Editing an antibody Fv against a UPF0235 protein

The target is UPF0235 protein AUJ12_03860 from unclassified Alphaproteobacteria, possibly a single domain of it: MVAHDTPERQIIHIRLSPSASKNAIGEWVKNEQDQTVLKISVTTVPENGKANIALIKLLSKEWNIPKSSIVIEKGKTDRNKILSVPQNTVHIPE

The starting Fv, with heavy (HC) and light (LC) chains each numbered sequentially: VH: QVQLVQSGAEVKKPGSSVKVSCKASGYTLLGYHMHWVRQAPGQGLEWIGYINPSDGDTEYNQKFKDKATITADESTNTAYMELSSLRSEDTAVYYCARPTPQDGYWGQGTLVTVSS VL: DIQMTQSPSTLSASVGDRVTITCSASSSVRNLHWYQQKPGKAPKLLIYTASNLASGVPARFSGSGSGTEFTLTISSLQPDDFATYYCHQENGSKGTFGQGTKVEVK

The two are predicted to dock like this:
Amino acid sequence: MVAHDTPERQIIHIRLSPSASKNAIGEWVKNEQDQTVLKISVTTVPENGKANIALIKLLSKEWNIPKSSIVIEKGKTDRNKILSVPQNTVHIPE
Amino acid sequence: QVQLVQSGAEVKKPGSSVKVSCKASGYTLLGYHMHWVRQAPGQGLEWIGYINPSDGDTEYNQKFKDKATITADESTNTAYMELSSLRSEDTAVYYCARPTPQDGYWGQGTLVTVSS
Amino acid sequence: DIQMTQSPSTLSASVGDRVTITCSASSSVRNLHWYQQKPGKAPKLLIYTASNLASGVPARFSGSGSGTEFTLTISSLQPDDFATYYCHQENGSKGTFGQGTKVEVK
Repeated sequence: MVAHDTPERQIIHIRLSPSASKNAIGEWVKNEQDQTVLKISVTTVPENGKANIALIKLLSKEWNIPKSSIVIEKGKTDRNKILSVPQNTVHIPE
Repeated sequence: QVQLVQSGAEVKKPGSSVKVSCKASGYTLLGYHMHWVRQAPGQGLEWIGYINPSDGDTEYNQKFKDKATITADESTNTAYMELSSLRSEDTAVYYCARPTPQDGYWGQGTLVTVSS
Repeated sequence: DIQMTQSPSTLSASVGDRVTITCSASSSVRNLHWYQQKPGKAPKLLIYTASNLASGVPARFSGSGSGTEFTLTISSLQPDDFATYYCHQENGSKGTFGQGTKVEVK
């Protein structure tokens, strides 16, 4: 077993607003399930995965990691998304 | 354990160039951006730029875009910064850093001295 | 590019003093960090994301602020705290540092 050689990943909850007036990193908020969610807006339309590409590009710059280090685990076609990133990449407020 | 180990001190003449290395261990360089920062004697910290090692994309502080060239070699897990057309005001300690909110890893620094 | 201005540039203090250092940004900052640096050493992370204490940092250090105005506080200065302190922003990967605040013996 090589548990020490496999880096842990951090889970991040996103609420994406496509077709917005600007690209923006919004606030952290609590959803109905008491999960802490980061609100993100992008100007791109939601079609053909374009909003997801814009989301990843924006977060790559914000979080100082390559785009390939950001994985959409759930919600590829949903505005409520679950991402994974390398451990200790993002501080999630309480 | 994450560690950034830089190449040793350099003494250079004006007009020459120098290439500083930063070898990462304890993680794969491709997973994070790598930043370079300098500190002239008695002065504060100045951000130089960063590289995305996965695609070679870089961004530079405007002050350094014609001075510094940042590269990475994934096969050796090593980042590099080359300084060209060295002048005496380029005398400084140069650091590589992997900044993350919680872990902030820095190399030990490389003194580059430019004198005739 | 976001400009970071620290105040004061130099601060004379005695052991036991409450020390306050401020950092002002030219525009809003989300990712503000504080570093301590002693001569001949690489900077050491103290506070990340404005108010979170880094691992192994004594509880007398605290950070506060948001937007364009940030504060580092040392509640009771200790001999080990005479050093230079830097604020650092990294909104969108482009990092910039304040010019530094040297805390020295009164």

Every structure and effect described here was computed from a predicted model of the complex, not measured.

The first design, HC Q102→G, left predicted binding essentially unchanged. In CDR-H3, Q102 had rested against target N88, whereas glycine, with no side chain, made no lasting contact. A hydrogen bond from LC E90 to target N64 also disappeared. Neither contact seemed to matter much in this setting, and the starting Fv remained the running best.

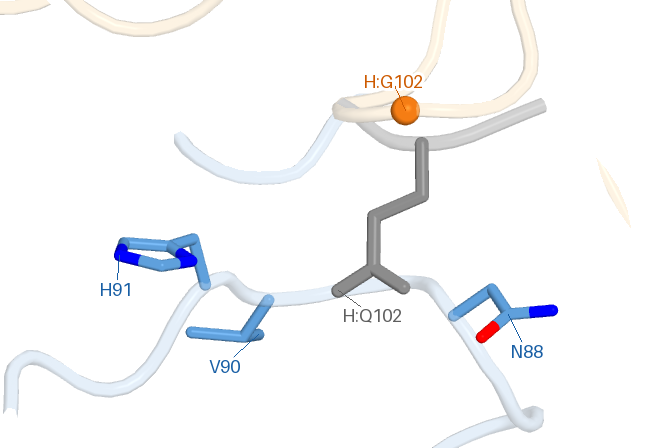
HC Q102→G beside target N88, V90 and H91, with the old side chain gray, the new one orange and target residues blue. Here and below, any dashes link polar atoms that lie close in one sampled model; the text goes by what most predictions agree on, which may be fewer bonds.

LC R30→K + LC Y48→R was disfavored by the calculation. R30, in CDR-L1, had lain against target I25 and formed a salt bridge with target E62, while the framework residue Y48 had met target H91. The variant could not be placed reliably on the target, so its contacts were unknown. Lysine keeps arginine's charge, but that did not suffice here, and either edit could have been responsible.

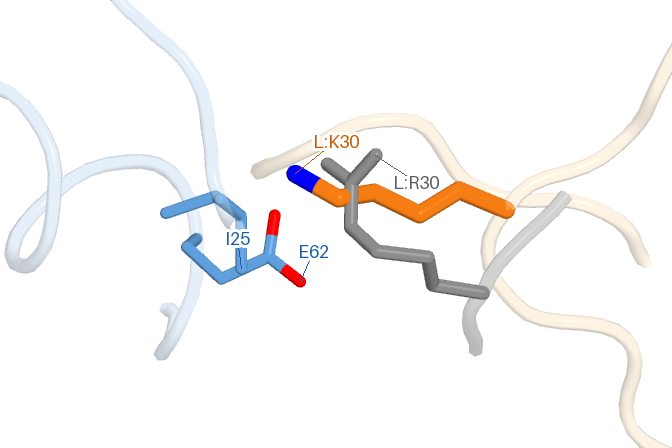
LC R30→K laid onto the earlier design's pose, near target I25 and E62.

With LC E90→L, the modelled interaction got stronger. The CDR-L3 glutamate had hydrogen-bonded to target N64, while leucine only grazed target K61, E62 and N64. Elsewhere, a few CDR-H1 and CDR-H2 contacts were lost, but CDR-H3 engaged more closely: HC P99 bonded through its backbone to target N64, HC P101 met target W63, and HC Q102 formed a backbone-to-backbone hydrogen bond with target T89. Removing a charge from a sheltered spot may have let the loops settle better. This became the running best.

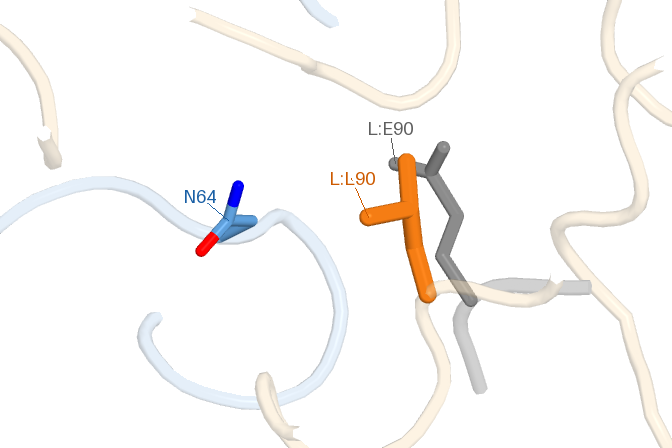
LC E90→L beside target N64.

LC N52→Y was predicted to be beneficial. In CDR-L2, asparagine had both touched target H91 and hydrogen-bonded to it, and tyrosine kept only the packing. An aromatic ring offers histidine a broader surface, which may have outweighed the lost bond in this design. The edit was carried forward.

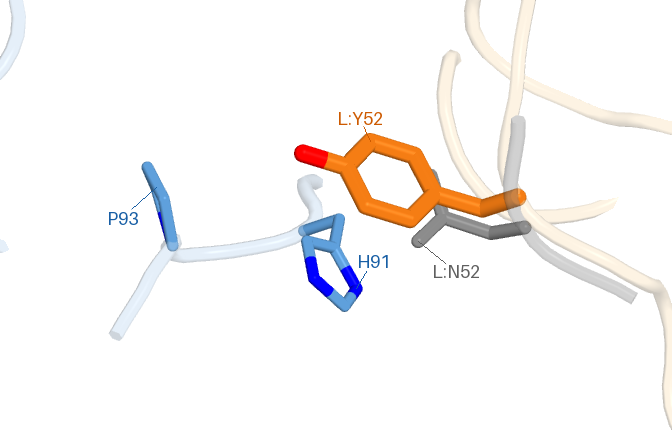
LC N52→Y near target H91 and P93.

HC Q102→G was then tried on the new running best, and predicted binding was sharply reduced. By now Q102 lay against target N88, V90 and H91 and bonded to the backbone at T89 and H91. Glycine held none of this. HC P99 and P101 also lost their contacts with target N64 and W63, and a salt bridge from HC E59 to target K61 did not compensate. The once harmless edit had probably become costly because CDR-H3 now relied on the glutamine.

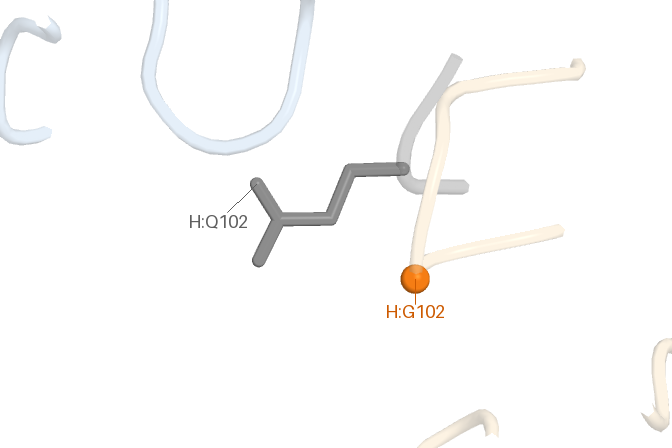
HC Q102→G, with the old binder laid onto the new pose and no target residue close enough to draw.

The calculation strongly disfavored HC D103→T. This CDR-H3 aspartate had only brushed target N88, and threonine made no persistent contact, so the direct contacts did not explain so large an effect. Farther away, HC G31 and S54 lost hydrogen bonds to target S69 and S68, and HC H33 exchanged its bond to target N64 for bonds to the target's backbone. The aspartate may have helped shape the loop.

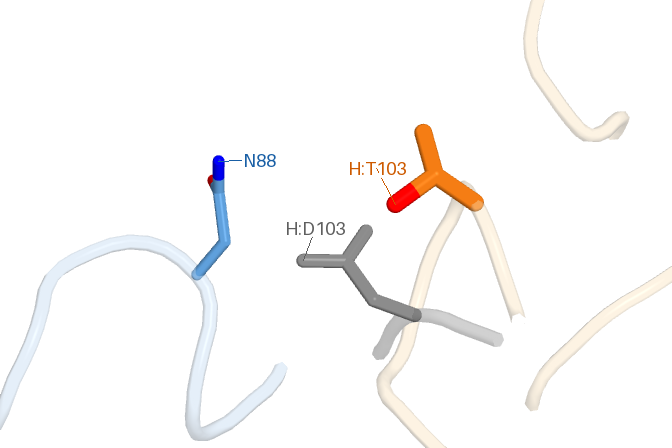
HC D103→T beside target N88.

HC H35→N made the modelled interaction weaker. The CDR-H1 histidine had hydrogen-bonded to target N64, which asparagine scarcely reached. Asparagine can form similar bonds, but it is smaller and probably fell short. A new contact between HC P101 and target V90 did not offset the loss.

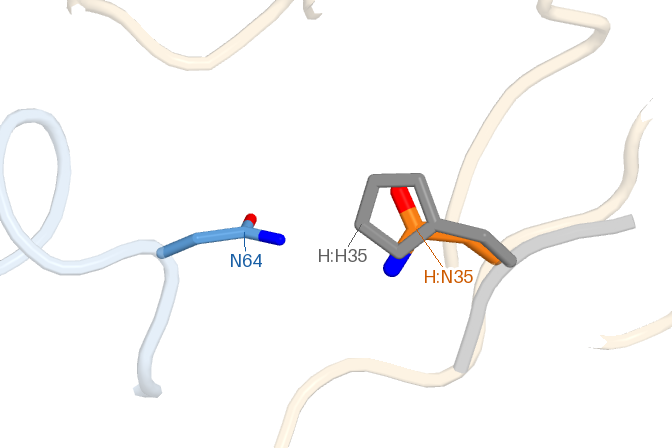
HC H35→N beside target N64.

HC Y32→L was predicted to be highly deleterious. The CDR-H1 tyrosine had lain against target P86 and hydrogen-bonded to the backbone of target Q87. Leucine, lacking both ring and hydroxyl, did neither. The Fv shifted, losing contacts with target P66 and S69 while HC D55, D57 and E59 formed salt bridges with target K67 or K61. These did not rescue it, which suggested that the tyrosine helped anchor the more favorable pose.

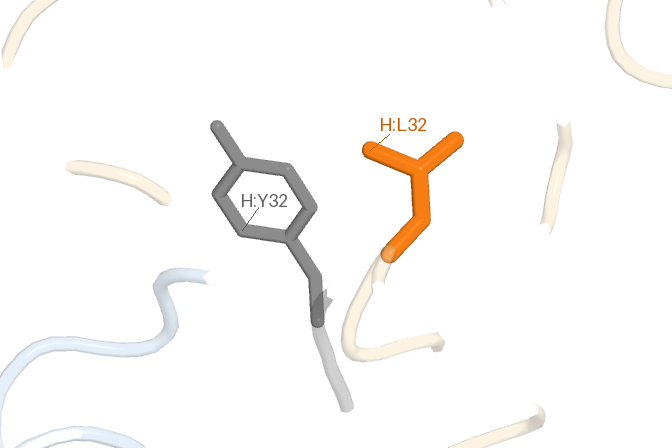
HC Y32→L, with the old binder laid onto the new pose and no target residue near enough to show.

For HC H35→T + HC T100→H + LC R30→M, predicted binding was greatly reduced. The original residues had supplied, in turn, a hydrogen bond to target N64, a hydrogen bond to the backbone of target N88, and a salt bridge to target E62 with packing against I25. No dependable pose emerged. Methionine cannot form a salt bridge and threonine is shorter than histidine, but the cost could not be divided among the edits.

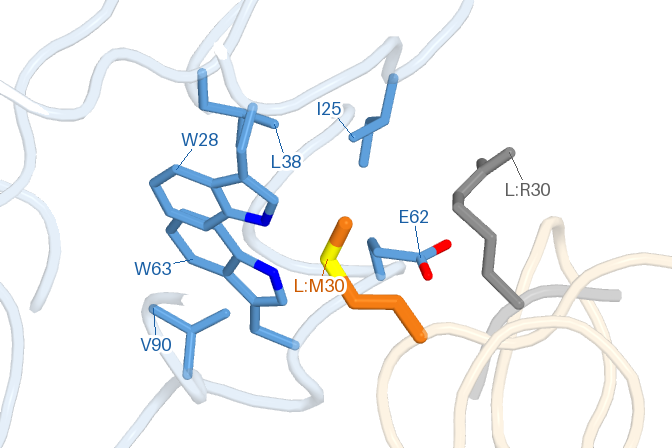
LC R30→M near target I25, E62, W63 and V90.

HC L30→A + HC S54→T + LC Y48→L was disfavored by the calculation. HC L30 had been at the fringe of target P66 and S69, HC S54 had hydrogen-bonded to target S68, and LC Y48 had both bonded to and leaned on target H91. None of the replacements stayed in contact, and packing at target N64 and T89 was also lost. Both designs that replaced Y48 had fared worse, though neither isolated it.

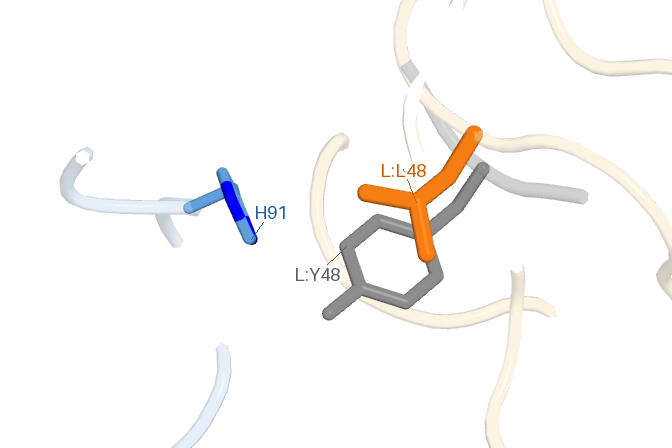
LC Y48→L beside target H91.

HC G31→D + LC N31→Y improved predicted binding. In CDR-H1, aspartate kept the backbone hydrogen bond that glycine had made to target S69. In CDR-L1, asparagine had bonded only to the backbone of target E62, whereas tyrosine hydrogen-bonded to and lay against both E62 and W63. HC T100 and P101 also gained packing with target T89 and V90. Tyrosine's ring and hydroxyl plausibly suited this partly polar, partly aromatic helix end, but the edits were not tested separately. Both entered the running best.

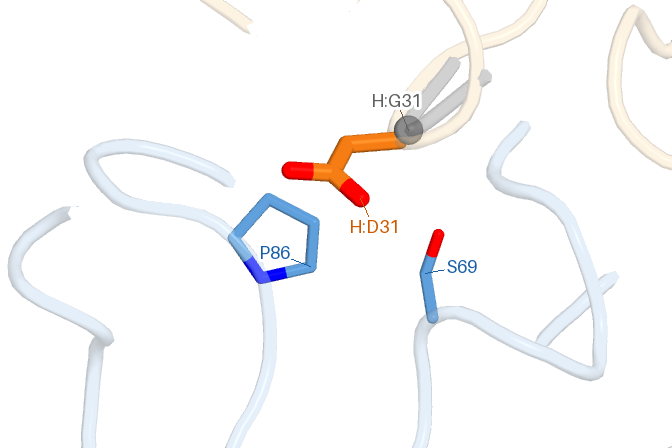
HC G31→D near target S69 and P86.

The modelled interaction got much weaker with HC T100→A + LC R30→Y + LC G92→L. HC T100 had bonded to the backbone of target N88 and T89, LC R30 had paired with target E62, and LC G92 had just skirted target K61. The variant's placement was too uncertain to read contacts from. Lost hydrogen bonding, lost charge or crowding by leucine could each have contributed.

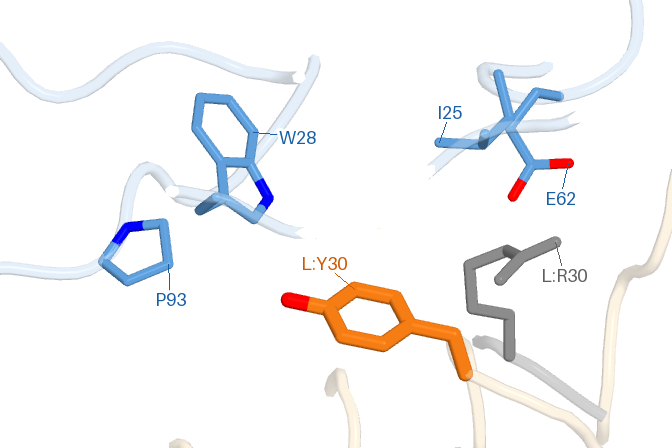
LC R30→Y near target I25, W28, E62 and P93.

HC P99→F + HC Q102→G + LC S93→G was favored by the calculation. Phenylalanine retained proline's backbone bond to target N64. This time G102 kept the backbone bond to target T89, although glutamine's other contacts were gone, and HC D103 settled against target N88. In CDR-L3, G93 gave up serine's bonds to the backbone of target K61. The contacts did not readily explain the gain. Perhaps the accompanying edits let CDR-H3 hold its place without glutamine, but none could be credited alone. All three were carried forward.

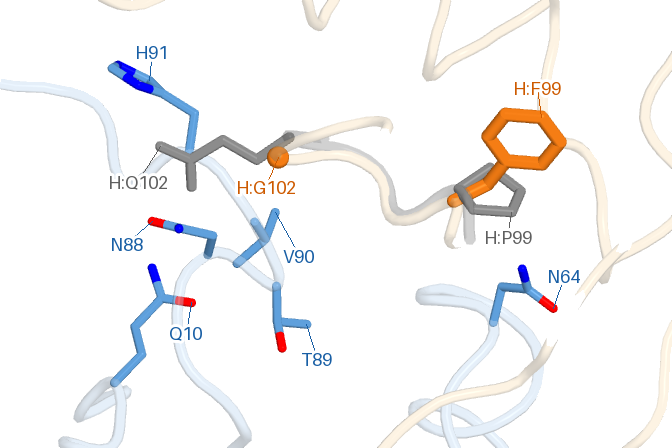
HC Q102→G + HC P99→F near target N64, N88, T89, V90 and H91.

HC D31→N was predicted to be neutral. Both residues bonded through their backbone to target S69 and lay against target P86, so the negative charge appeared dispensable. The running best kept aspartate.

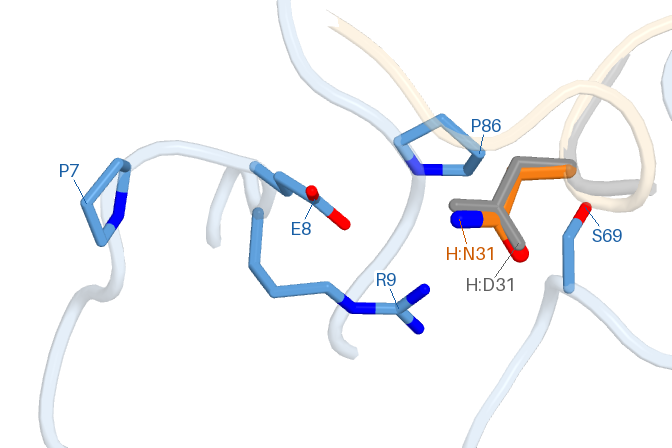
HC D31→N near target S69, P86 and R9.

The reversion LC Y52→N left predicted binding about the same. Asparagine still touched target H91 and regained its hydrogen bond there. Tyrosine's earlier advantage thus seemed to depend on the surrounding interface, perhaps fading once other contacts had developed. The running best kept tyrosine.

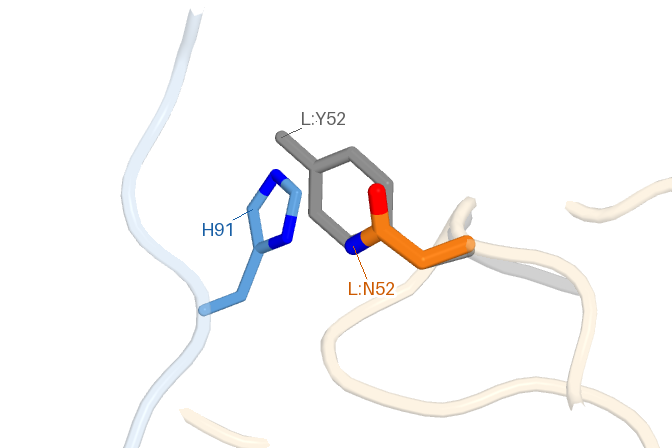
LC Y52→N beside target H91.

The best design overall carried HC G31→D + HC P99→F + HC Q102→G + LC N31→Y + LC N52→Y + LC E90→L + LC S93→G. Its interface was modelled with confidence, and its predicted binding was greatly improved over the start.

Its sequence was: VH: QVQLVQSGAEVKKPGSSVKVSCKASGYTLLDYHMHWVRQAPGQGLEWIGYINPSDGDTEYNQKFKDKATITADESTNTAYMELSSLRSEDTAVYYCARFTPGDGYWGQGTLVTVSS VL: DIQMTQSPSTLSASVGDRVTITCSASSSVRYLHWYQQKPGKAPKLLIYTASYLASGVPARFSGSGSGTEFTLTISSLQPDDFATYYCHQLNGGKGTFGQGTKVEVK

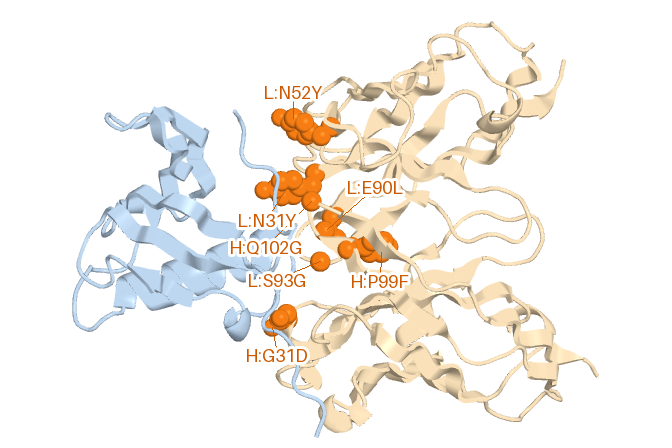
The final complex, with the target pale blue, the binder pale orange and side chains that differ from the start as orange spheres.

The predictions favored a binder that gripped two stretches of the target, E62 to S69 and P86 to H91. Around target N64, they favored histidine at HC 35 and uncharged leucine over glutamate at LC 90, with HC H33 and the backbone of HC 99 adding hydrogen bonds. At target E62 and W63, the best design used arginine at LC 30 and tyrosine at LC 31. Every design replacing that arginine fared worse, though always with other edits present.

Along the second stretch, the predictions favored tyrosine at HC 32 against target P86 and Q87, and aspartate at HC 103 near target N88. HC T100, P101 and the backbone of HC 102 held target N88 to V90, while LC Y48 met target H91. Aspartate or asparagine served at HC 31, and in the final setting so did tyrosine or asparagine at LC 52.

The calculations argued against leucine at HC 32, a smaller side chain at HC 35 and threonine at HC 103, and new salt bridges to target lysines did not make up for lost anchoring contacts. Glycine at HC 102 was favored only together with HC F99 and LC G93, so it should be judged in the context of its neighbors.